Side-chain replacements in a nanobody against a putative pterin-4-alpha-carbinolamine dehydratase

The surface covered by the binder lay near the N-terminus of the target, a putative pterin-4-alpha-carbinolamine dehydratase from Alphaproteobacteria. It comprised a helical stretch of charged and nonpolar residues, together with the flanking loops. All structures and binding effects described here came from computational prediction, not laboratory measurement.

Target sequence: MADLLPESERDAALAPLLESGWTVADGRDALTRSYQFRNFIDAFGFMTRAAIWAEKWKHHPEWSNVYNRVDVTLTTHDAGGLTELDVKLAKKMNQLADD

Starting nanobody (VHH, 126 residues): EVQLVESGGGLVQPGGSLRLSCAASGFTFSSQNIIHWVRRAPGKGEELVARLILVVDDTYYADSVKGRFTISADISKNTAYLQMNSLRVEDTAVYYCARREIIRGGGGLTVSELHWGQGTLVTVSS

Predicted complex (target, then binder):
Amino acid sequence: MADLLPESERDAALAPLLESGWTVADGRDALTRSYQFRNFIDAFGFMTRAAIWAEKWKHHPEWSNVYNRVDVTLTTHDAGGLTELDVKLAKKMNQLADD
Amino acid sequence: EVQLVESGGGLVQPGGSLRLSCAASGFTFSSQNIIHWVRRAPGKGEELVARLILVVDDTYYADSVKGRFTISADISKNTAYLQMNSLRVEDTAVYYCARREIIRGGGGLTVSELHWGQGTLVTVSS
Repeated sequence: MADLLPESERDAALAPLLESGWTVADGRDALTRSYQFRNFIDAFGFMTRAAIWAEKWKHHPEWSNVYNRVDVTLTTHDAGGLTELDVKLAKKMNQLADD
Repeated sequence: EVQLVESGGGLVQPGGSLRLSCAASGFTFSSQNIIHWVRRAPGKGEELVARLILVVDDTYYADSVKGRFTISADISKNTAYLQMNSLRVEDTAVYYCARREIIRGGGGLTVSELHWGQGTLVTVSS
């Protein structure tokens, strides 16, 4: 059961993700990022690898794919906003995209 | 006017040390800033050498400089630094300071575009 990021820890948890290309959506406490790959094979491969981690952690993204682009939104609905699970999955997605 | 001015470059022998400074004017460094040192060697593209995320004091270093370079900032002097030790000929480049900031608005968070200084030349040669 994940709780909302405490306000005192929020900037620290989010700043590295903001630098890497994530944003916190205006009007919704959610992390968003667009990933661009060379082609569909790479984009789908990224999604496949990310899905394995998402299921392992039982925390799944809202996402879509068009050809070589993957758009991702992460939030924790039961908590009403961002939790450490969102930050954790965002970091993993960055790692997988860099591979 | 908003400026970043790099200084401290020069000619140094291999194995030597230099400290680069990046003085801000027209604005004040704050915890919302993310500071970069980027270098451009002749005939090569830009390489992110070091990055400091001030709000969490988090640092990144390129593999080529890990253990030899240290990024820091002194907010009271409105200056960022790059300490460069054990310099190698391969470190010869123009070094640029750049910064961006975390932008808050309407509950959202993003980062600004990079604001760049003019660069300072570091030459490592016998």

Numbering runs sequentially along each chain and follows no antibody scheme. The helical part of the target site spanned R10 to E19, while the loops supplied E7, T23 to D26, and D29. Each candidate was made from and compared with the parent sequence, meaning the best binder design up to that point.

1. I53V and V55L altered CDR2, where I53 rested on target P16 and V55 grazed target D11 and A15. The pair was predicted to weaken binding, and the parent sequence stayed. No reliable pose emerged, so the loss could not be traced to either replacement.

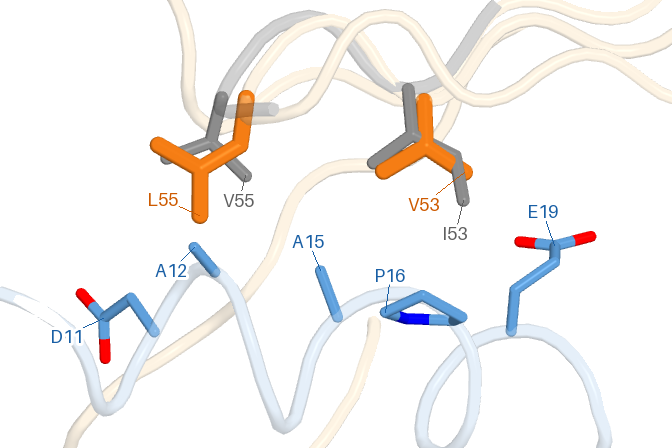
I53V and V55L near target D11, A12, A15 and P16, with old side chains gray, new ones orange and target residues blue. The close-ups each come from a single predicted structure, whose polar contacts are dashed; the text counts only contacts that most of the models share.

2. R104L and G108L altered CDR3, where R104 formed a salt bridge with target D11 and G108 skimmed target V24 to D26. Predicted engagement of the target waned. The binder could not be placed with confidence; removal of the charge pair and added bulk at 108 were both possible causes.

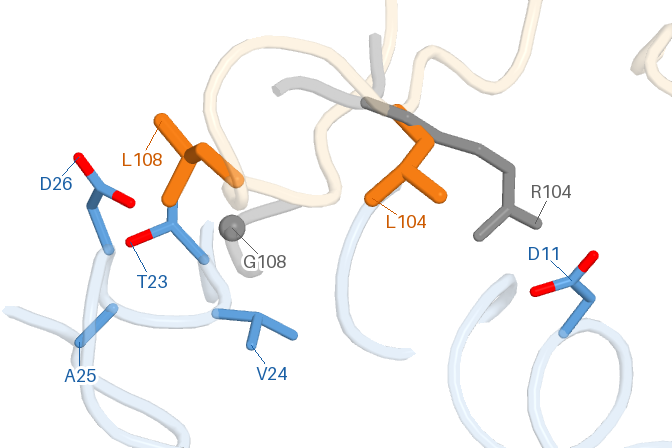
R104L and G108L beside target D11 and T23 to D26.

3. R51N replaced a CDR2 arginine lying against target E19, and I102T a CDR3 isoleucine covering target A15 and L18. Relative to the parent sequence, modelled binding deteriorated. The pose was uncertain, though either smaller side chain may have given up useful packing.

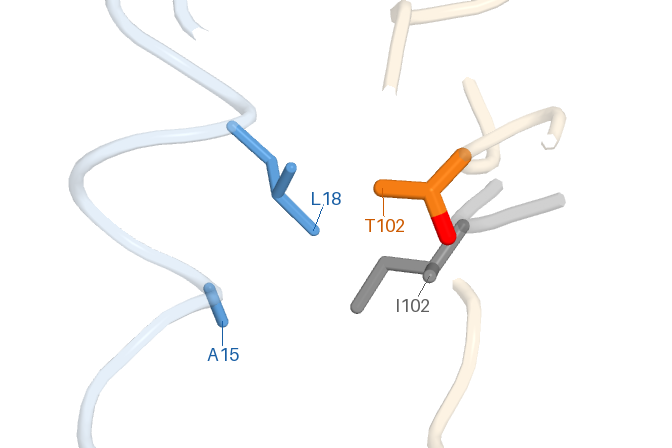
I102T laid onto the parent's pose, beside target A15 and L18.

4. L109M and T110G changed neighbors in CDR3. L109 sat against target L18 and V24, with a backbone-to-backbone hydrogen bond to V24, while T110 brushed target L18 and T23. What the pair did was boost predicted binding greatly, and this candidate became the parent sequence. M109 kept the leucine's contacts and also reached target L14, plausibly because methionine is longer and more flexible. G110 only grazed target L18. This comparison alone could not divide the credit.

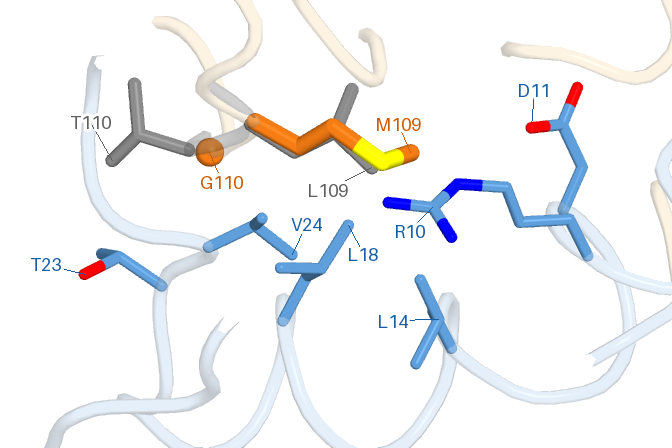
L109M and T110G among target L14, L18, T23 and V24.

5. G107R replaced a CDR3 glycine in faint contact with target V24 and A25. It was predicted to leave binding about as it was, and was not retained. R107 formed a salt bridge with target D29, whose benefit may have been offset by the cost of desolvating and ordering a long, charged side chain.

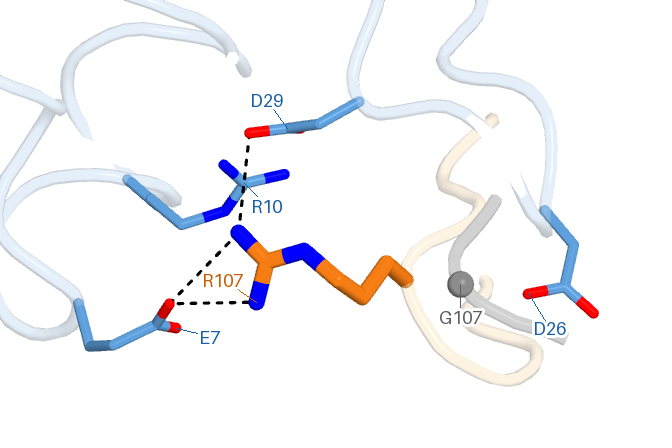
G107R near target E7, R10, D26 and D29.

6. R100L replaced the CDR3 arginine that made a salt bridge with target E19. Computed engagement fell sharply. L100 found no lasting partner, and new packing of binder I53 on target A15 did not compensate. The target carboxylate probably needed a polar partner here.

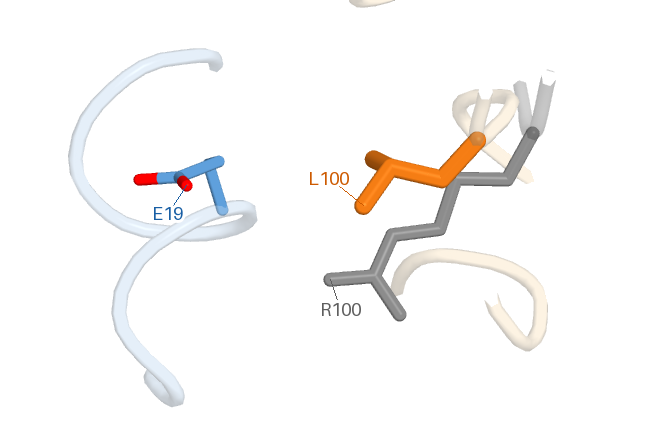
R100L beside target E19.

7. G105S and M109N came together in CDR3, where G105 lightly touched target D26 and M109 lay against target L14, L18 and V24. Against the parent sequence, predicted binding deteriorated severely. No dependable pose was obtained. A polar amide would be expected to suit that nonpolar patch poorly, but the serine could also have contributed.

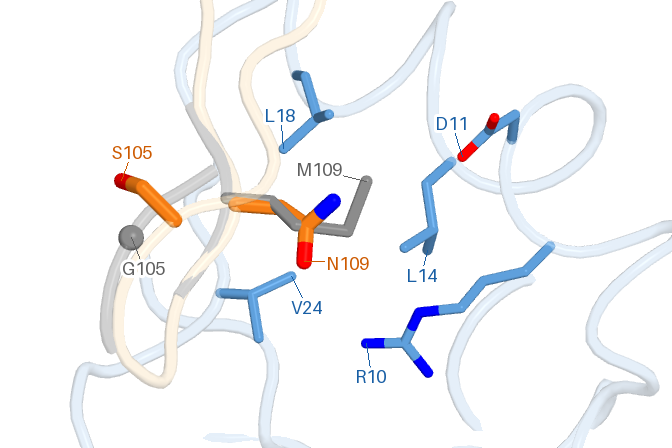
G105S and M109N, with target L14, L18 and V24.

8. G106F replaced a CDR3 glycine whose backbone hydrogen-bonded to that of target G27, and M109H replaced the methionine on the nonpolar patch. Their effect was a large reduction in expected binding. The binder's placement was unresolved. Phenylalanine may have restricted the loop's shape, or histidine may have fitted the patch badly.

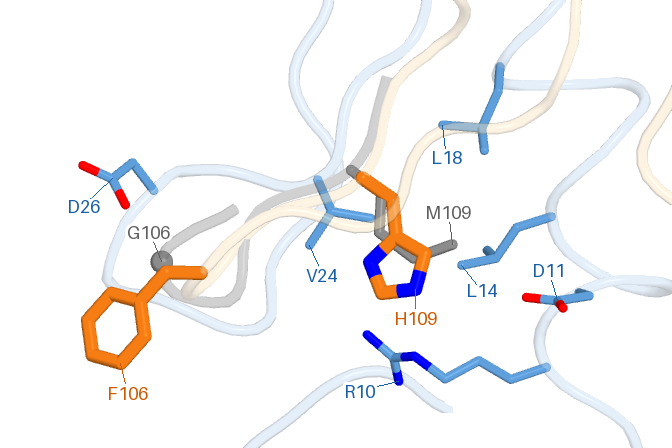
G106F and M109H near target L14, L18, V24 and D26.

9. G110T restored the starting threonine where glycine had only brushed target L18. The replacement weakened predicted binding. T110 packed against target T23, and binder I53 gained target A15. However, binder Q32 lost its hydrogen bond to target D11, and binder V55 and I102 lost their packing on target A12 and A15, respectively. This reversal showed that G110 contributed in its own right, perhaps by letting CDR3 settle more favorably.

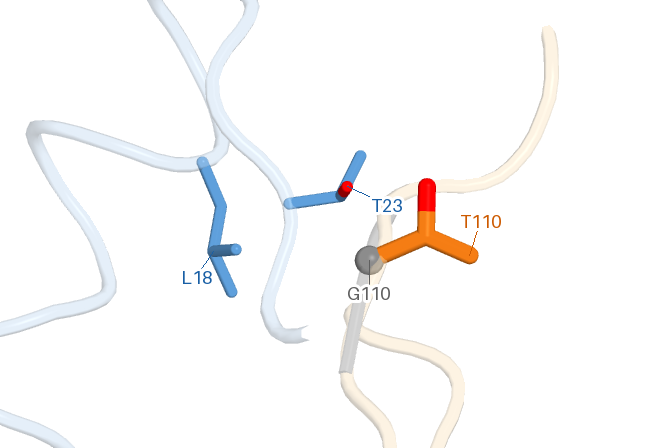
G110T beside target L18 and T23.

10. R100H put histidine in place of the arginine paired with target E19. Modelled engagement waned. H100 made a hydrogen bond to that glutamate instead of a salt bridge. The loss was smaller than with leucine, suggesting that a polar contact recovered part of what the positive charge had supplied.

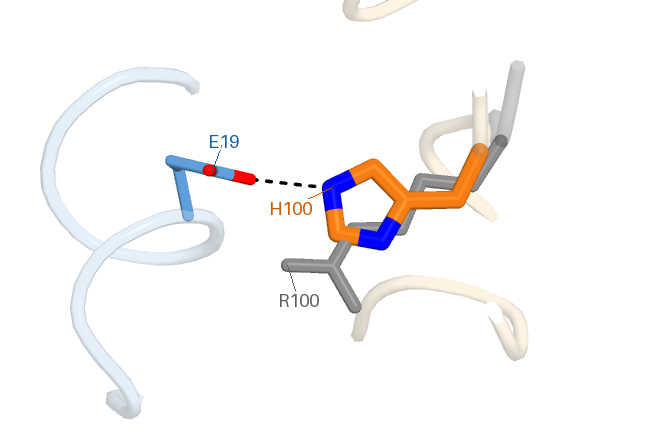
R100H beside target E19.

11. V55L and G107R were combined. In the parent, V55 rested on target D11 and A12, and G107 skimmed target V24 and A25. Predicted binding improved, and both replacements were carried forward. L55 kept the valine's partners. R107 formed salt bridges with target E7 and D29 and a backbone hydrogen bond with target R10, despite lying near that residue's like charge. Target D11 gained packing from binder M109 but lost its hydrogen bond with binder Q32. Since G107R alone had been neutral, the gain probably came from L55 or from the combination.

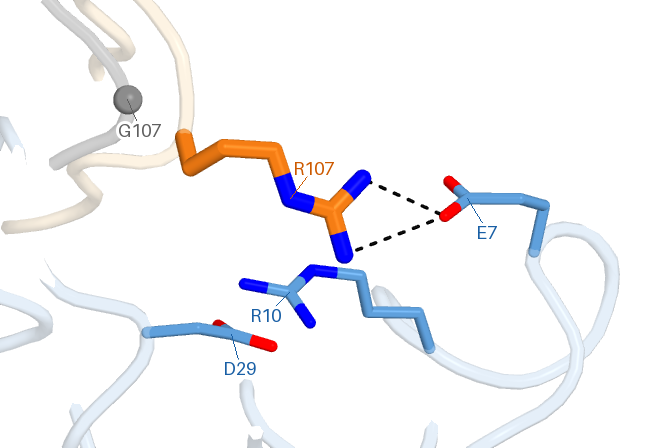
G107R among target E7, R10 and D29.

12. M109V shortened the side chain that touched target D11, L14, L18 and V24. What it did was reduce predicted binding. V109 kept target L18, V24 and the backbone hydrogen bond, but no longer reached D11 or L14. That shorter reach apparently outweighed new contacts of binder I53 with target A15 and binder R107 with target D26.

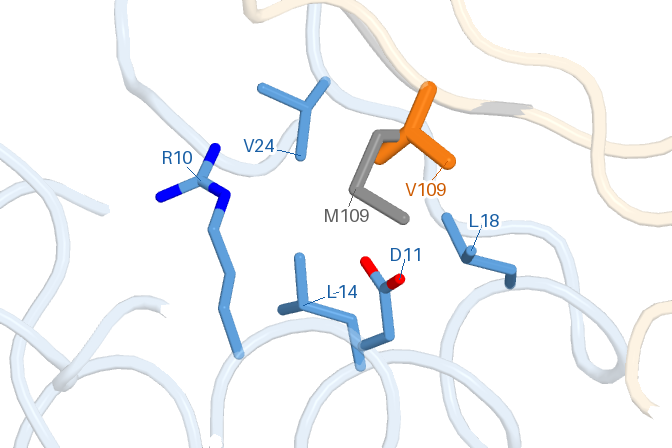
M109V near target D11, L14, L18 and V24.

13. V111N replaced a CDR3 valine resting on target L18. It was predicted to weaken binding greatly. N111 still touched that leucine and added hydrogen bonds to its backbone and to target E19, while packing on target A15 passed from binder I102 to I53. The new bonds probably failed to repay the cost of taking an amide out of water beside a nonpolar side chain.

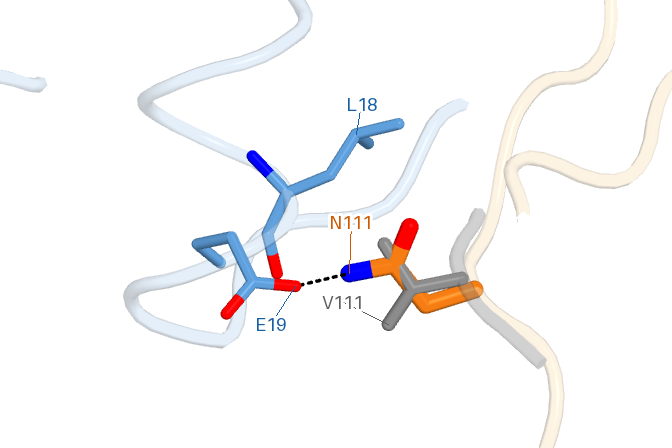
V111N beside target L18 and E19.

14. M109A trimmed the side chain spanning target D11, L14, L18 and V24 to a methyl group. Computed engagement declined. Like valine, alanine preserved the backbone hydrogen bond and contact with target L18 and V24 but missed D11 and L14, again suggesting that length mattered.

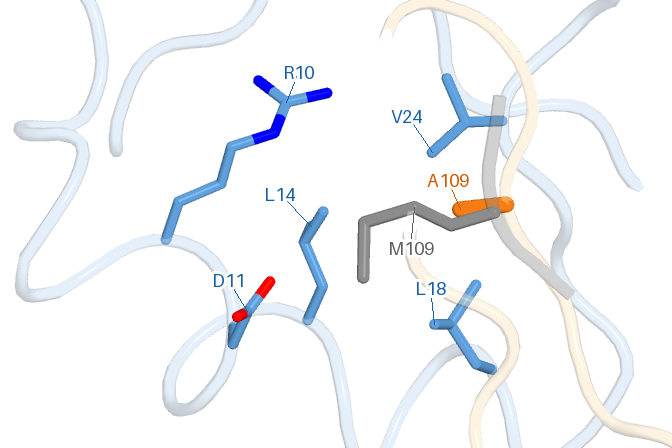
M109A near target D11, L14, L18 and V24.

15. Q32Y replaced a CDR1 glutamine that by then scarcely reached target D11. Modelled binding improved, and the candidate became the parent sequence. Y32 both hydrogen-bonded to target D11 and packed against it, and binder R104 added packing on the same aspartate. The rigid ring probably provided contact surface while holding a hydrogen-bonding group within reach.

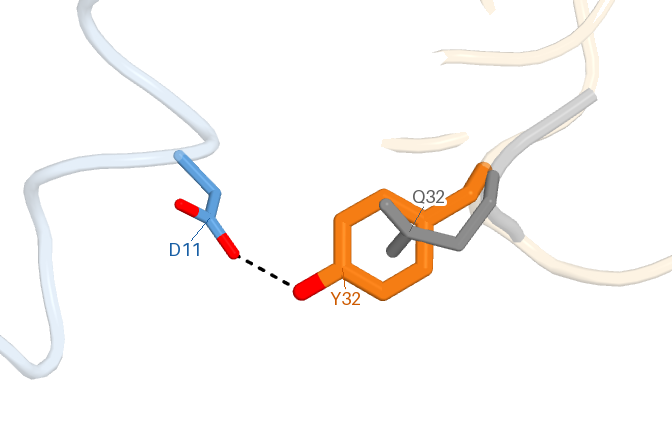
Q32Y beside target D11.

16. L55Y introduced a ring where leucine lay against target D11 and A12. The result was a steep reduction in predicted binding. Y55 kept both partners, binder R107 gained a backbone hydrogen bond with target D26, and binder M109 picked up target L14. These contacts did not explain the loss, although the ring may have been too bulky.

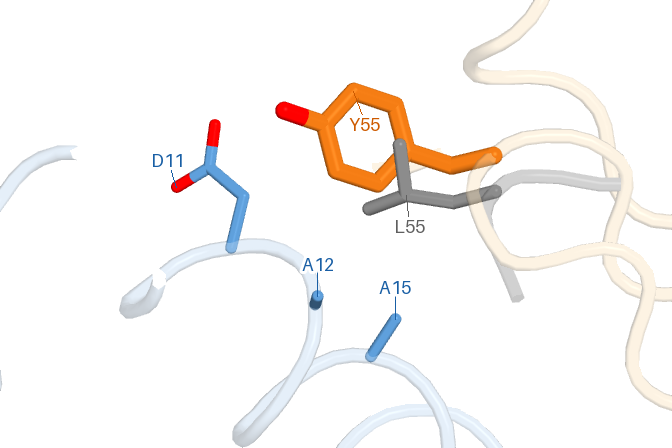
L55Y near target D11, A12 and A15.

17. I53Y and G105R replaced an isoleucine resting on target P16 and E19 and a glycine grazing target D26. Together they weakened expected binding greatly. Y53 added target A15 to the earlier contacts, and R105 still hardly met target D26. The contacts gave no clear cause, and neither replacement was tested alone.

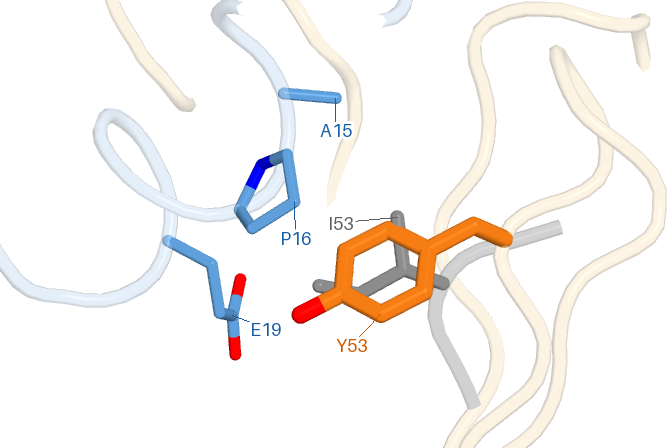
I53Y near target A15, P16 and E19.

18. I102E and G110F replaced the isoleucine covering target A15 and L18 and the glycine at the edge of that leucine. Predicted engagement dropped sharply, and no trustworthy pose remained. A carboxylate would be ill suited to a nonpolar spot on an acidic surface, and phenylalanine would remove glycine's flexibility, so either could have been responsible.

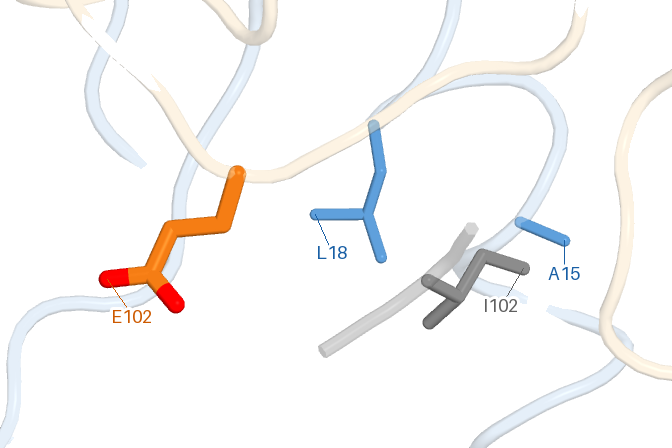
I102E laid onto the parent's pose, beside target A15 and L18.

The best design overall was candidate 15, which carried Q32Y, V55L, G107R, L109M and T110G. Its interface was modelled with confidence, and its predicted binding was far better than that of the start.

Final sequence: EVQLVESGGGLVQPGGSLRLSCAASGFTFSSYNIIHWVRRAPGKGEELVARLILLVDDTYYADSVKGRFTISADISKNTAYLQMNSLRVEDTAVYYCARREIIRGGRGMGVSELHWGQGTLVTVSS

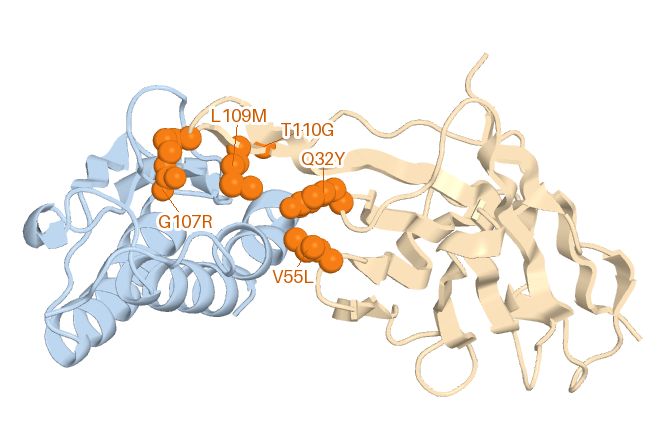
The final complex, with the target pale blue, the binder pale orange and side chains that differ from the start as orange spheres.

Overall, the predictions favored nonpolar cover for target L18 and its neighbors, bordered by polar partners for the target's acidic residues. In the binder, the cover came from I102, V111 and a long, flexible M109, whose backbone also bonded to target V24. Target E19 was best served by a positive charge at binder position 100, alongside a hydrogen bond from H36 and packing from I34 and R51. Target D11 was met by binder Y32 and R104. Aliphatic residues at binder positions 53, 55 and 56 lay along the helical stretch, and glycine was preferred at 110. Binder R107 paired with target E7 and D29, although it appeared in an improved candidate only together with L55.

The predictions disfavored shortening binder residue 109, removing the charge at 100, and placing asparagine at 111 or tyrosine at 55. Polar residues at 102 or 109 and tyrosine at 53 also fared poorly, but were tested only alongside other replacements. Added hydrogen bonds or salt bridges did not by themselves ensure better predicted binding.